Engineer: The target is a Saliceae protein with a bifunctional inhibitor/plant lipid transfer protein/seed storage helical domain: MARIVGFLILAISAQAMAKFDVDPHQCQVIFDNFPYCMDFLIGSNDWPSSQCCQRVYDFNALAEHGMGPRAICECIEIIIRTIPMKLRADRISDLPVRCNTHLSFPISEYMDCSSIN

The starting nanobody is: QVQLVESGGGSVQAGGSLRLSCVASGDTSSIYLMGWFRQAPGKEREGVAALLPKNGKTYYADSVKGRFTVSLDNAKNTVYLQMNSLKPEDTALYYCAAVVINLDASPEDFAREYWGQGTQVTVSA

Computed backbone of the complex, before any changes:
């Protein structure tokens, strides 16, 4: 039973990854750094750490001057699908406020990057 | 590829403790995340705890924070879930999962999930 369920989950994950246009090498910086914000975004901590806020600043710069908001969106969608806890919509809204900044890249509870330029 | 084998499940009374183990074997060098999921009868599978081997960062569901601890022994390729102060609602089939990310693979092979067979945890009142 568990082995059959594991097989189906693997197939779904492979199919989801095939829809992305981003060069996986561009995602390395996102994969290494987005998780600093996960404690706050999933509700485990009440405040974003200074490391999390610094990564928000860095991701804003990447969206504005580097890889662009769609590529960042696709990298974040990949990570969200791999991490077992769900992001909270209220925490997503609070993140820029608590880091005293803005978001130049998309984050949502259920990522859909196909609508982004 | 990666194989995952869980152990350490069993029956315990409320307030008790159990320690689950998950041994990873095969091509383990590219594991990005290891984690624990659980599924109770009639419920959807939910994430419990996860760990990123590269930097040691850990994540916990709200329902287990402060009671469960995930840890990794790199030398043994083994992830542990220490479960303290167990409650009847923790009763479930617990699965170990690993995510491998290979940046040199094609988009359809870029990330892969591997799952163990599960180990049962039963907490009686």

How does it sit?

Analyst: All structures and binding effects here are computed, not measured. Numbering runs sequentially along each chain, with no antibody scheme. CDR1 touches target Phe31 and Ile83, CDR2 follows the target's helical stretch from Asp32 to Ile42, and CDR3 covers target Pro24, Phe31 and Ile78.

Engineer: Classify predicted binding after mutating CDR3 leucine 103 to phenylalanine: increased, decreased or unchanged?

Analyst: Greatly increased. The ring keeps leucine's contacts with target Pro24, Gln28 and Phe31 and adds Cys27, while the backbone still hydrogen-bonds to target His25. The pose shifts, and the broader side chain probably fills this largely nonpolar patch better. This becomes the parent.

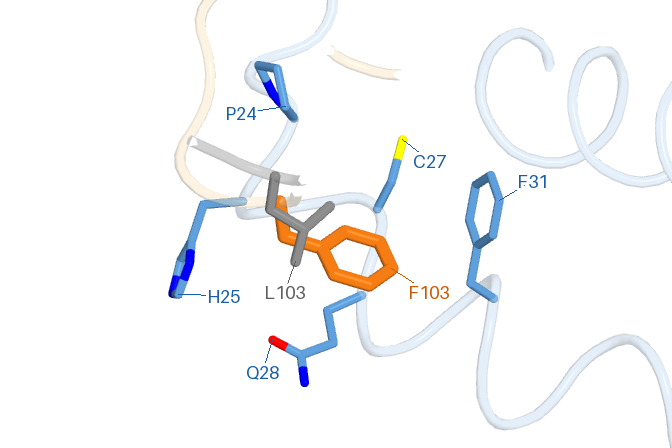
Leucine 103 (gray) to phenylalanine (orange), with target Pro24, Cys27, Gln28 and Phe31 (blue). Dashes in these pictures mark polar contacts in a single prediction; the text counts only contacts that most of the models share.

Engineer: True or false: CDR1 tyrosine 32 to tryptophan, with CDR2 lysine 57 to methionine, changes predicted binding very little.

Analyst: False; it improves. Trp32 loses a hydrogen bond to target Phe31's backbone but extends its packing to target Pro35, Ile79 and Ile83. Met57 trades a salt bridge with target Asp39 for contact with target Pro35 and Tyr36. This step cannot divide the credit, and both mutations carry forward.

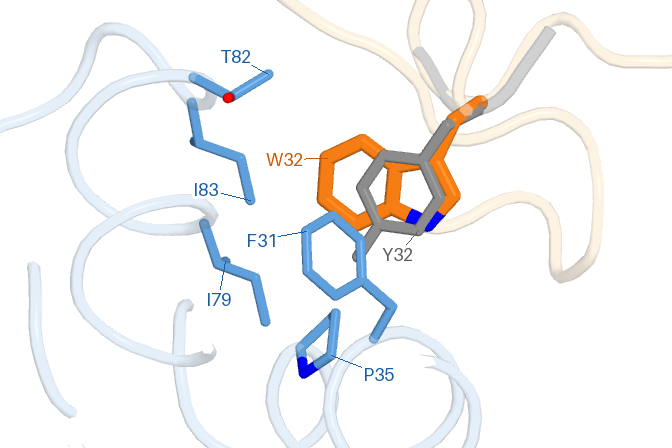
Tyrosine 32 to tryptophan, with target Phe31, Pro35, Ile79 and Ile83.

Engineer: In your opinion, does phenylalanine 103 to proline push modelled affinity up or down?

Analyst: Far down. Proline touches target Pro24 and His25 but gives up Cys27, Gln28 and Phe31, and the binder shifts. Its small ring probably cannot span the patch. Phe103 stays.

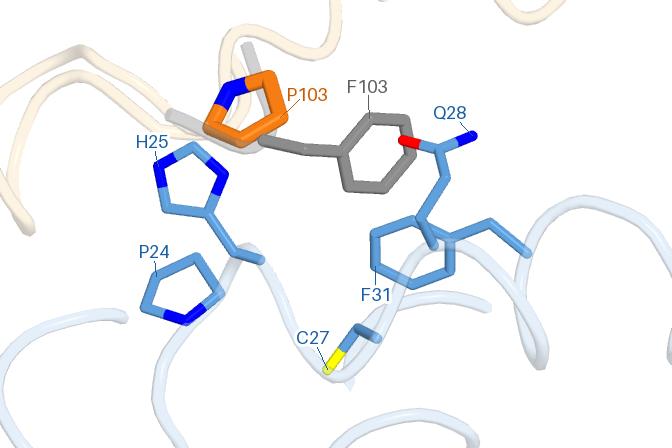
Phenylalanine 103 to proline, with target Pro24, His25 and Phe31.

Engineer: Briefly, how is CDR3 serine 106 to arginine predicted to fare against the parent?

Analyst: About equally. Either residue only grazes target Pro24, so the added length and charge seem to have little to act on. The parent stands.

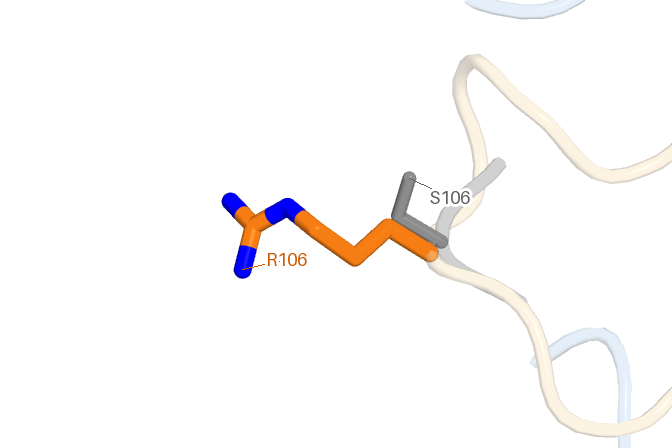
Serine 106 to arginine, with no target residue close enough to draw.

Engineer: How would you classify the computed effect of CDR2 tyrosine 59 to asparagine on binding?

Analyst: A large decrease. Tyrosine hydrogen-bonds to target Pro35's backbone and lies against target Met38, Ile42, Ile83 and Met85. Asparagine retains only the Met85 contact, in a shifted pose. It is probably too short and polar for this surface, so Tyr59 stays.

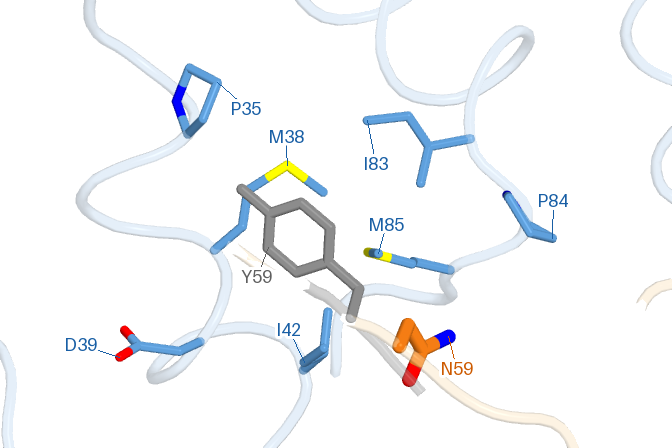
Tyrosine 59 to asparagine, with target Pro35, Met38, Ile42 and Met85.

Engineer: True or false: CDR3 alanine 111 to leucine makes little difference to expected binding.

Analyst: False; it improves. Alanine has no consistent contact, whereas leucine reaches target Phe31, Ile78, Ile79 and Thr82, plausibly burying more hydrophobic surface. As the pose adjusts, binder Trp32 gains a hydrogen bond to target Phe31's backbone. This is the new parent.

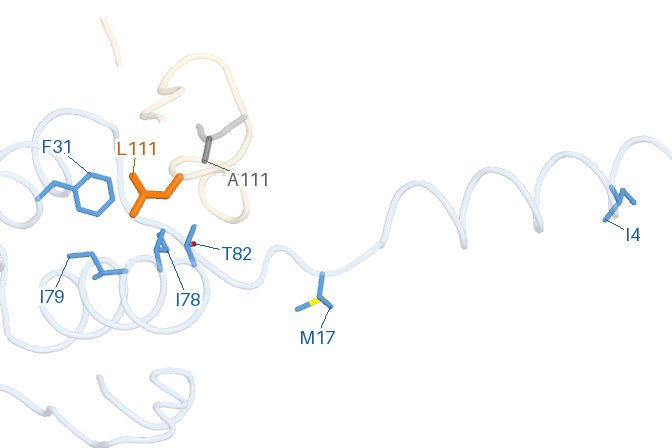
Alanine 111 to leucine, with target Phe31, Ile78, Ile79 and Thr82.

Engineer: Would you say CDR1 leucine 33 to aspartate moves predicted affinity up or down?

Analyst: Sharply down. Leucine rests on target Met85, while aspartate merely brushes target Thr82. The binder shifts, and its Trp32 and Tyr59 lose their hydrogen bonds to the target backbone. A charge is probably costly in such nonpolar surroundings. Leu33 remains.

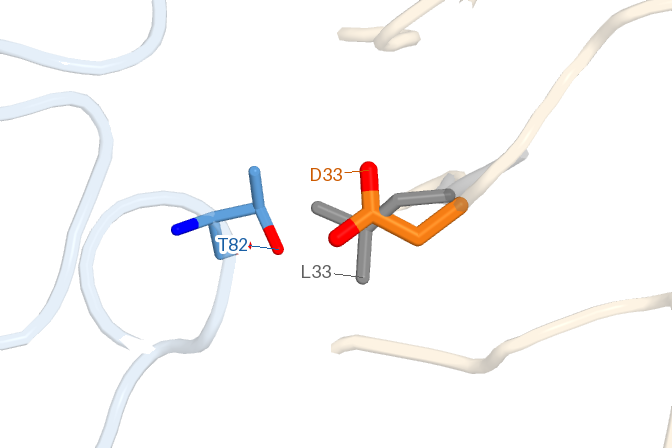
Leucine 33 to aspartate near target Thr82, with the old binder laid onto the new pose.

Engineer: Could you describe how tyrosine 59 to arginine fares in the predictions?

Analyst: Much worse than the parent, which stays. Arginine forms a salt bridge with target Asp39 but loses the hydrogen bond to target Pro35 and the packing against target Met38 and Ile42. The charge pair apparently cannot replace the ring's fit.

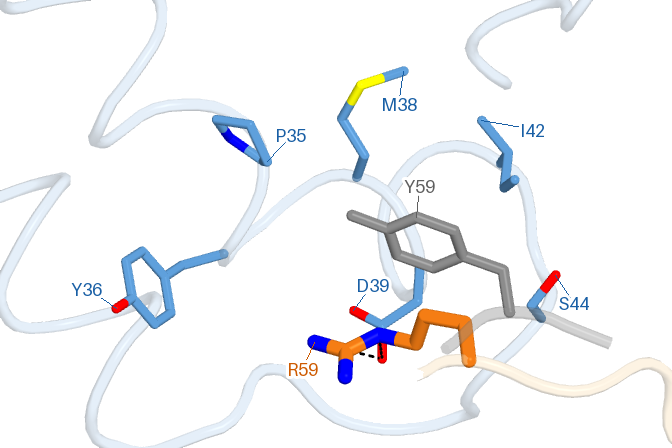
Tyrosine 59 to arginine, with target Pro35, Met38, Asp39 and Ile42.

Engineer: With tyrosine 59 to aspartate, is modelled binding increased, decreased or unchanged?

Analyst: Greatly decreased. The binder adopts a different pose, where aspartate touches only target Met85. Lost packing probably contributes, and repulsion from target Asp39 may too. The mutation is dropped.

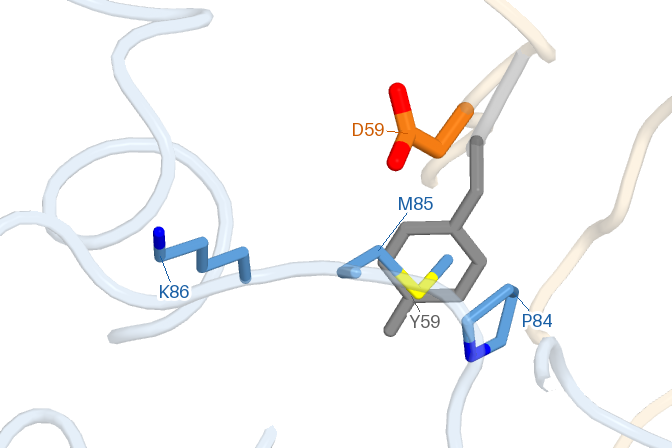
Tyrosine 59 to aspartate near target Pro84, Met85 and Lys86, with the old binder laid onto the new pose.

Engineer: True or false: asparagine 55 to valine plus tyrosine 59 to tryptophan, both in CDR2, hardly alters predicted binding.

Analyst: False; it deteriorates greatly. Val55 makes firmer contact with target Tyr36. Trp59 still meets target Met38 and Ile42 but lacks the hydrogen bond to target Pro35, and the shifted framework loses its hydrogen bonds to target Ser44. The bulkier ring may fit poorly, though neither mutation is isolated. Neither is kept.

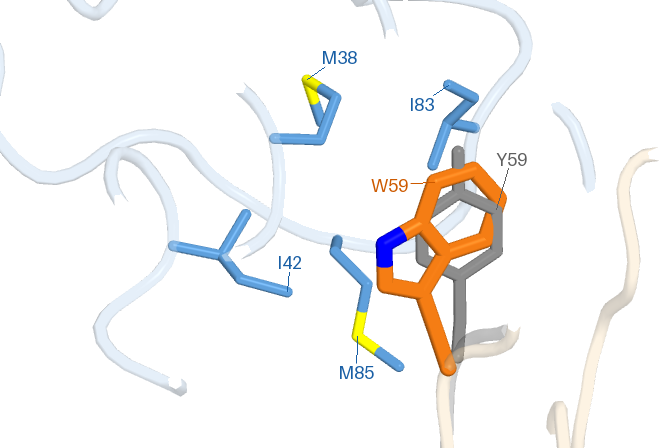
Tyrosine 59 to tryptophan near target Met38, Ile42 and Met85, with the old binder laid onto the new pose.

Engineer: Which way do you think CDR2 leucine 52 to tryptophan pushes computed affinity?

Analyst: Neither way, it seems. Tryptophan keeps contact with target Pro35 and adds Met38 and Met85, but binder Tyr59 loses its hydrogen bond and its contacts with target Met38 and Asp39. Gains and losses may cancel. The parent keeps Leu52.

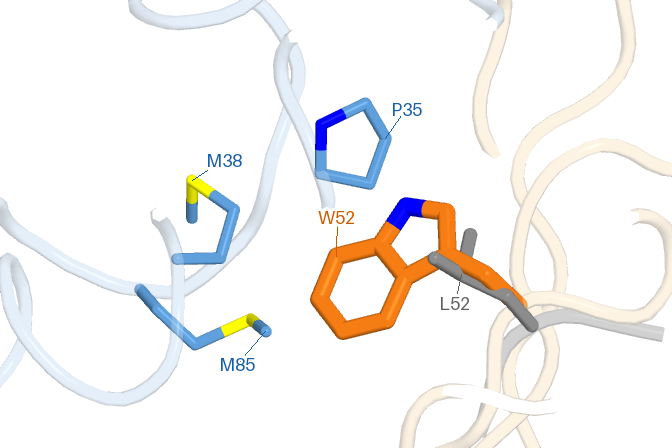
Leucine 52 to tryptophan, with target Pro35, Met38 and Met85.

Engineer: How is asparagine 55 to leucine expected to fare?

Analyst: Much like the parent, which stays. Asparagine only skims target Tyr36, whereas leucine lies against target Asp32 and Pro35. However, the pose shifts and binder Trp32 loses its hydrogen bond and its contact with target Pro35, possibly offsetting the gain.

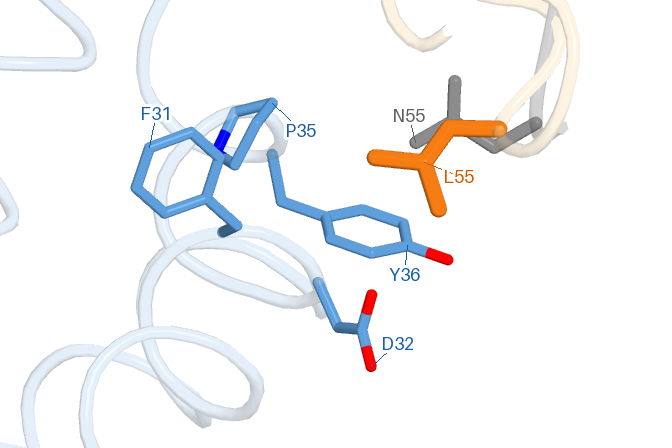
Asparagine 55 to leucine near target Asp32, Pro35 and Tyr36, with the old binder laid onto the new pose.

Engineer: Classify predicted binding for tryptophan 32 to tyrosine together with phenylalanine 103 to proline.

Analyst: Greatly decreased. In a shifted pose, Tyr32 misses target Pro35 and Ile83, while Pro103 misses target Cys27, Gln28 and Phe31. Proline's effect in the earlier step suggests it could explain much of the loss. Both are discarded.

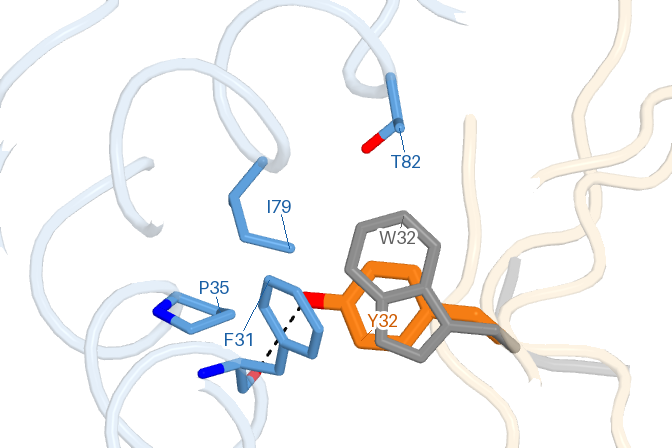
Tryptophan 32 to tyrosine in the double mutant, near target Phe31, Pro35 and Ile79, with the old binder laid onto the new pose.

Engineer: True or false: tryptophan 32 to tyrosine alone changes modelled binding very little.

Analyst: False; it deteriorates. Tyrosine preserves the hydrogen bond and packing with target Phe31, but exchanges target Pro35, Ile79 and Ile83 for Thr82 as the pose moves. That suggests tryptophan's advantage lies in its wider nonpolar face. Trp32 stays.

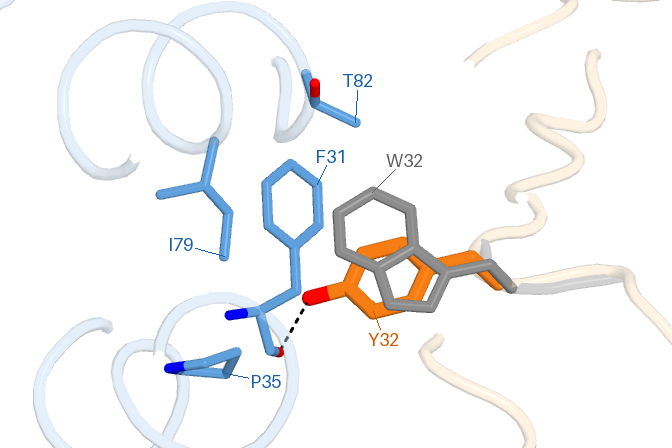
Tryptophan 32 to tyrosine near target Phe31, Pro35 and Thr82, with the old binder laid onto the new pose.

Engineer: What is your view on CDR3 phenylalanine 110 to histidine: predicted affinity up or down?

Analyst: Far down, so the parent stands. Phenylalanine nestles among target Asp23, Pro24, Cys27, Phe31 and Ile78. A smaller, more polar ring may suit that site poorly, but the variant cannot be placed reliably, so its contacts are unknown.

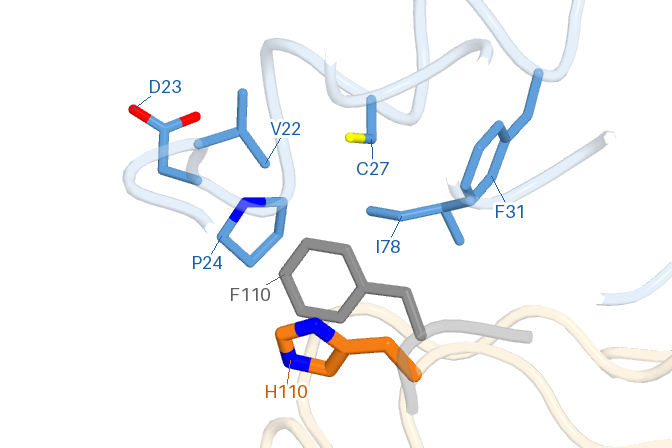
Phenylalanine 110 to histidine near target Pro24, Cys27, Phe31 and Ile78, with the variant laid onto the parent's pose.

Engineer: Which design is best overall?

Analyst: The one carrying Trp32, Met57, Phe103 and Leu111. Its interface is confidently modelled, and its predicted binding is far better than the starting design's: QVQLVESGGGSVQAGGSLRLSCVASGDTSSIWLMGWFRQAPGKEREGVAALLPKNGMTYYADSVKGRFTVSLDNAKNTVYLQMNSLKPEDTALYYCAAVVINFDASPEDFLREYWGQGTQVTVSA

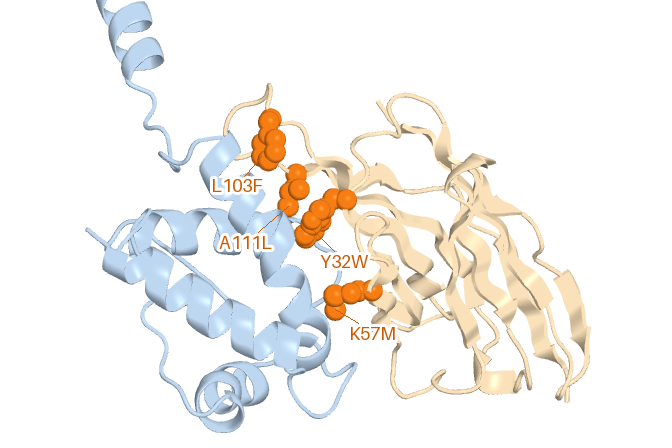
The final complex, with the target pale blue, the binder pale orange and the mutated side chains as orange spheres.

Engineer: What does this target want from a binder?

Analyst: The predictions favor broad hydrophobic coverage around target Phe31. That means tryptophan at binder position 32, phenylalanines at 103 and 110 toward target Pro24 and Cys27, and leucine at 111 toward target Ile78 and Ile79. They also favor keeping binder Leu33 by target Met85, and binder Tyr59 along target Pro35, Met38 and Ile42. Binder Met57's own contribution is unresolved, and larger side chains at 52, 55 and 106 bring no clear gain. The predictions argue against proline at 103, histidine at 110, aspartate at 33, and short polar or charged residues at 59, even one that gains a salt bridge.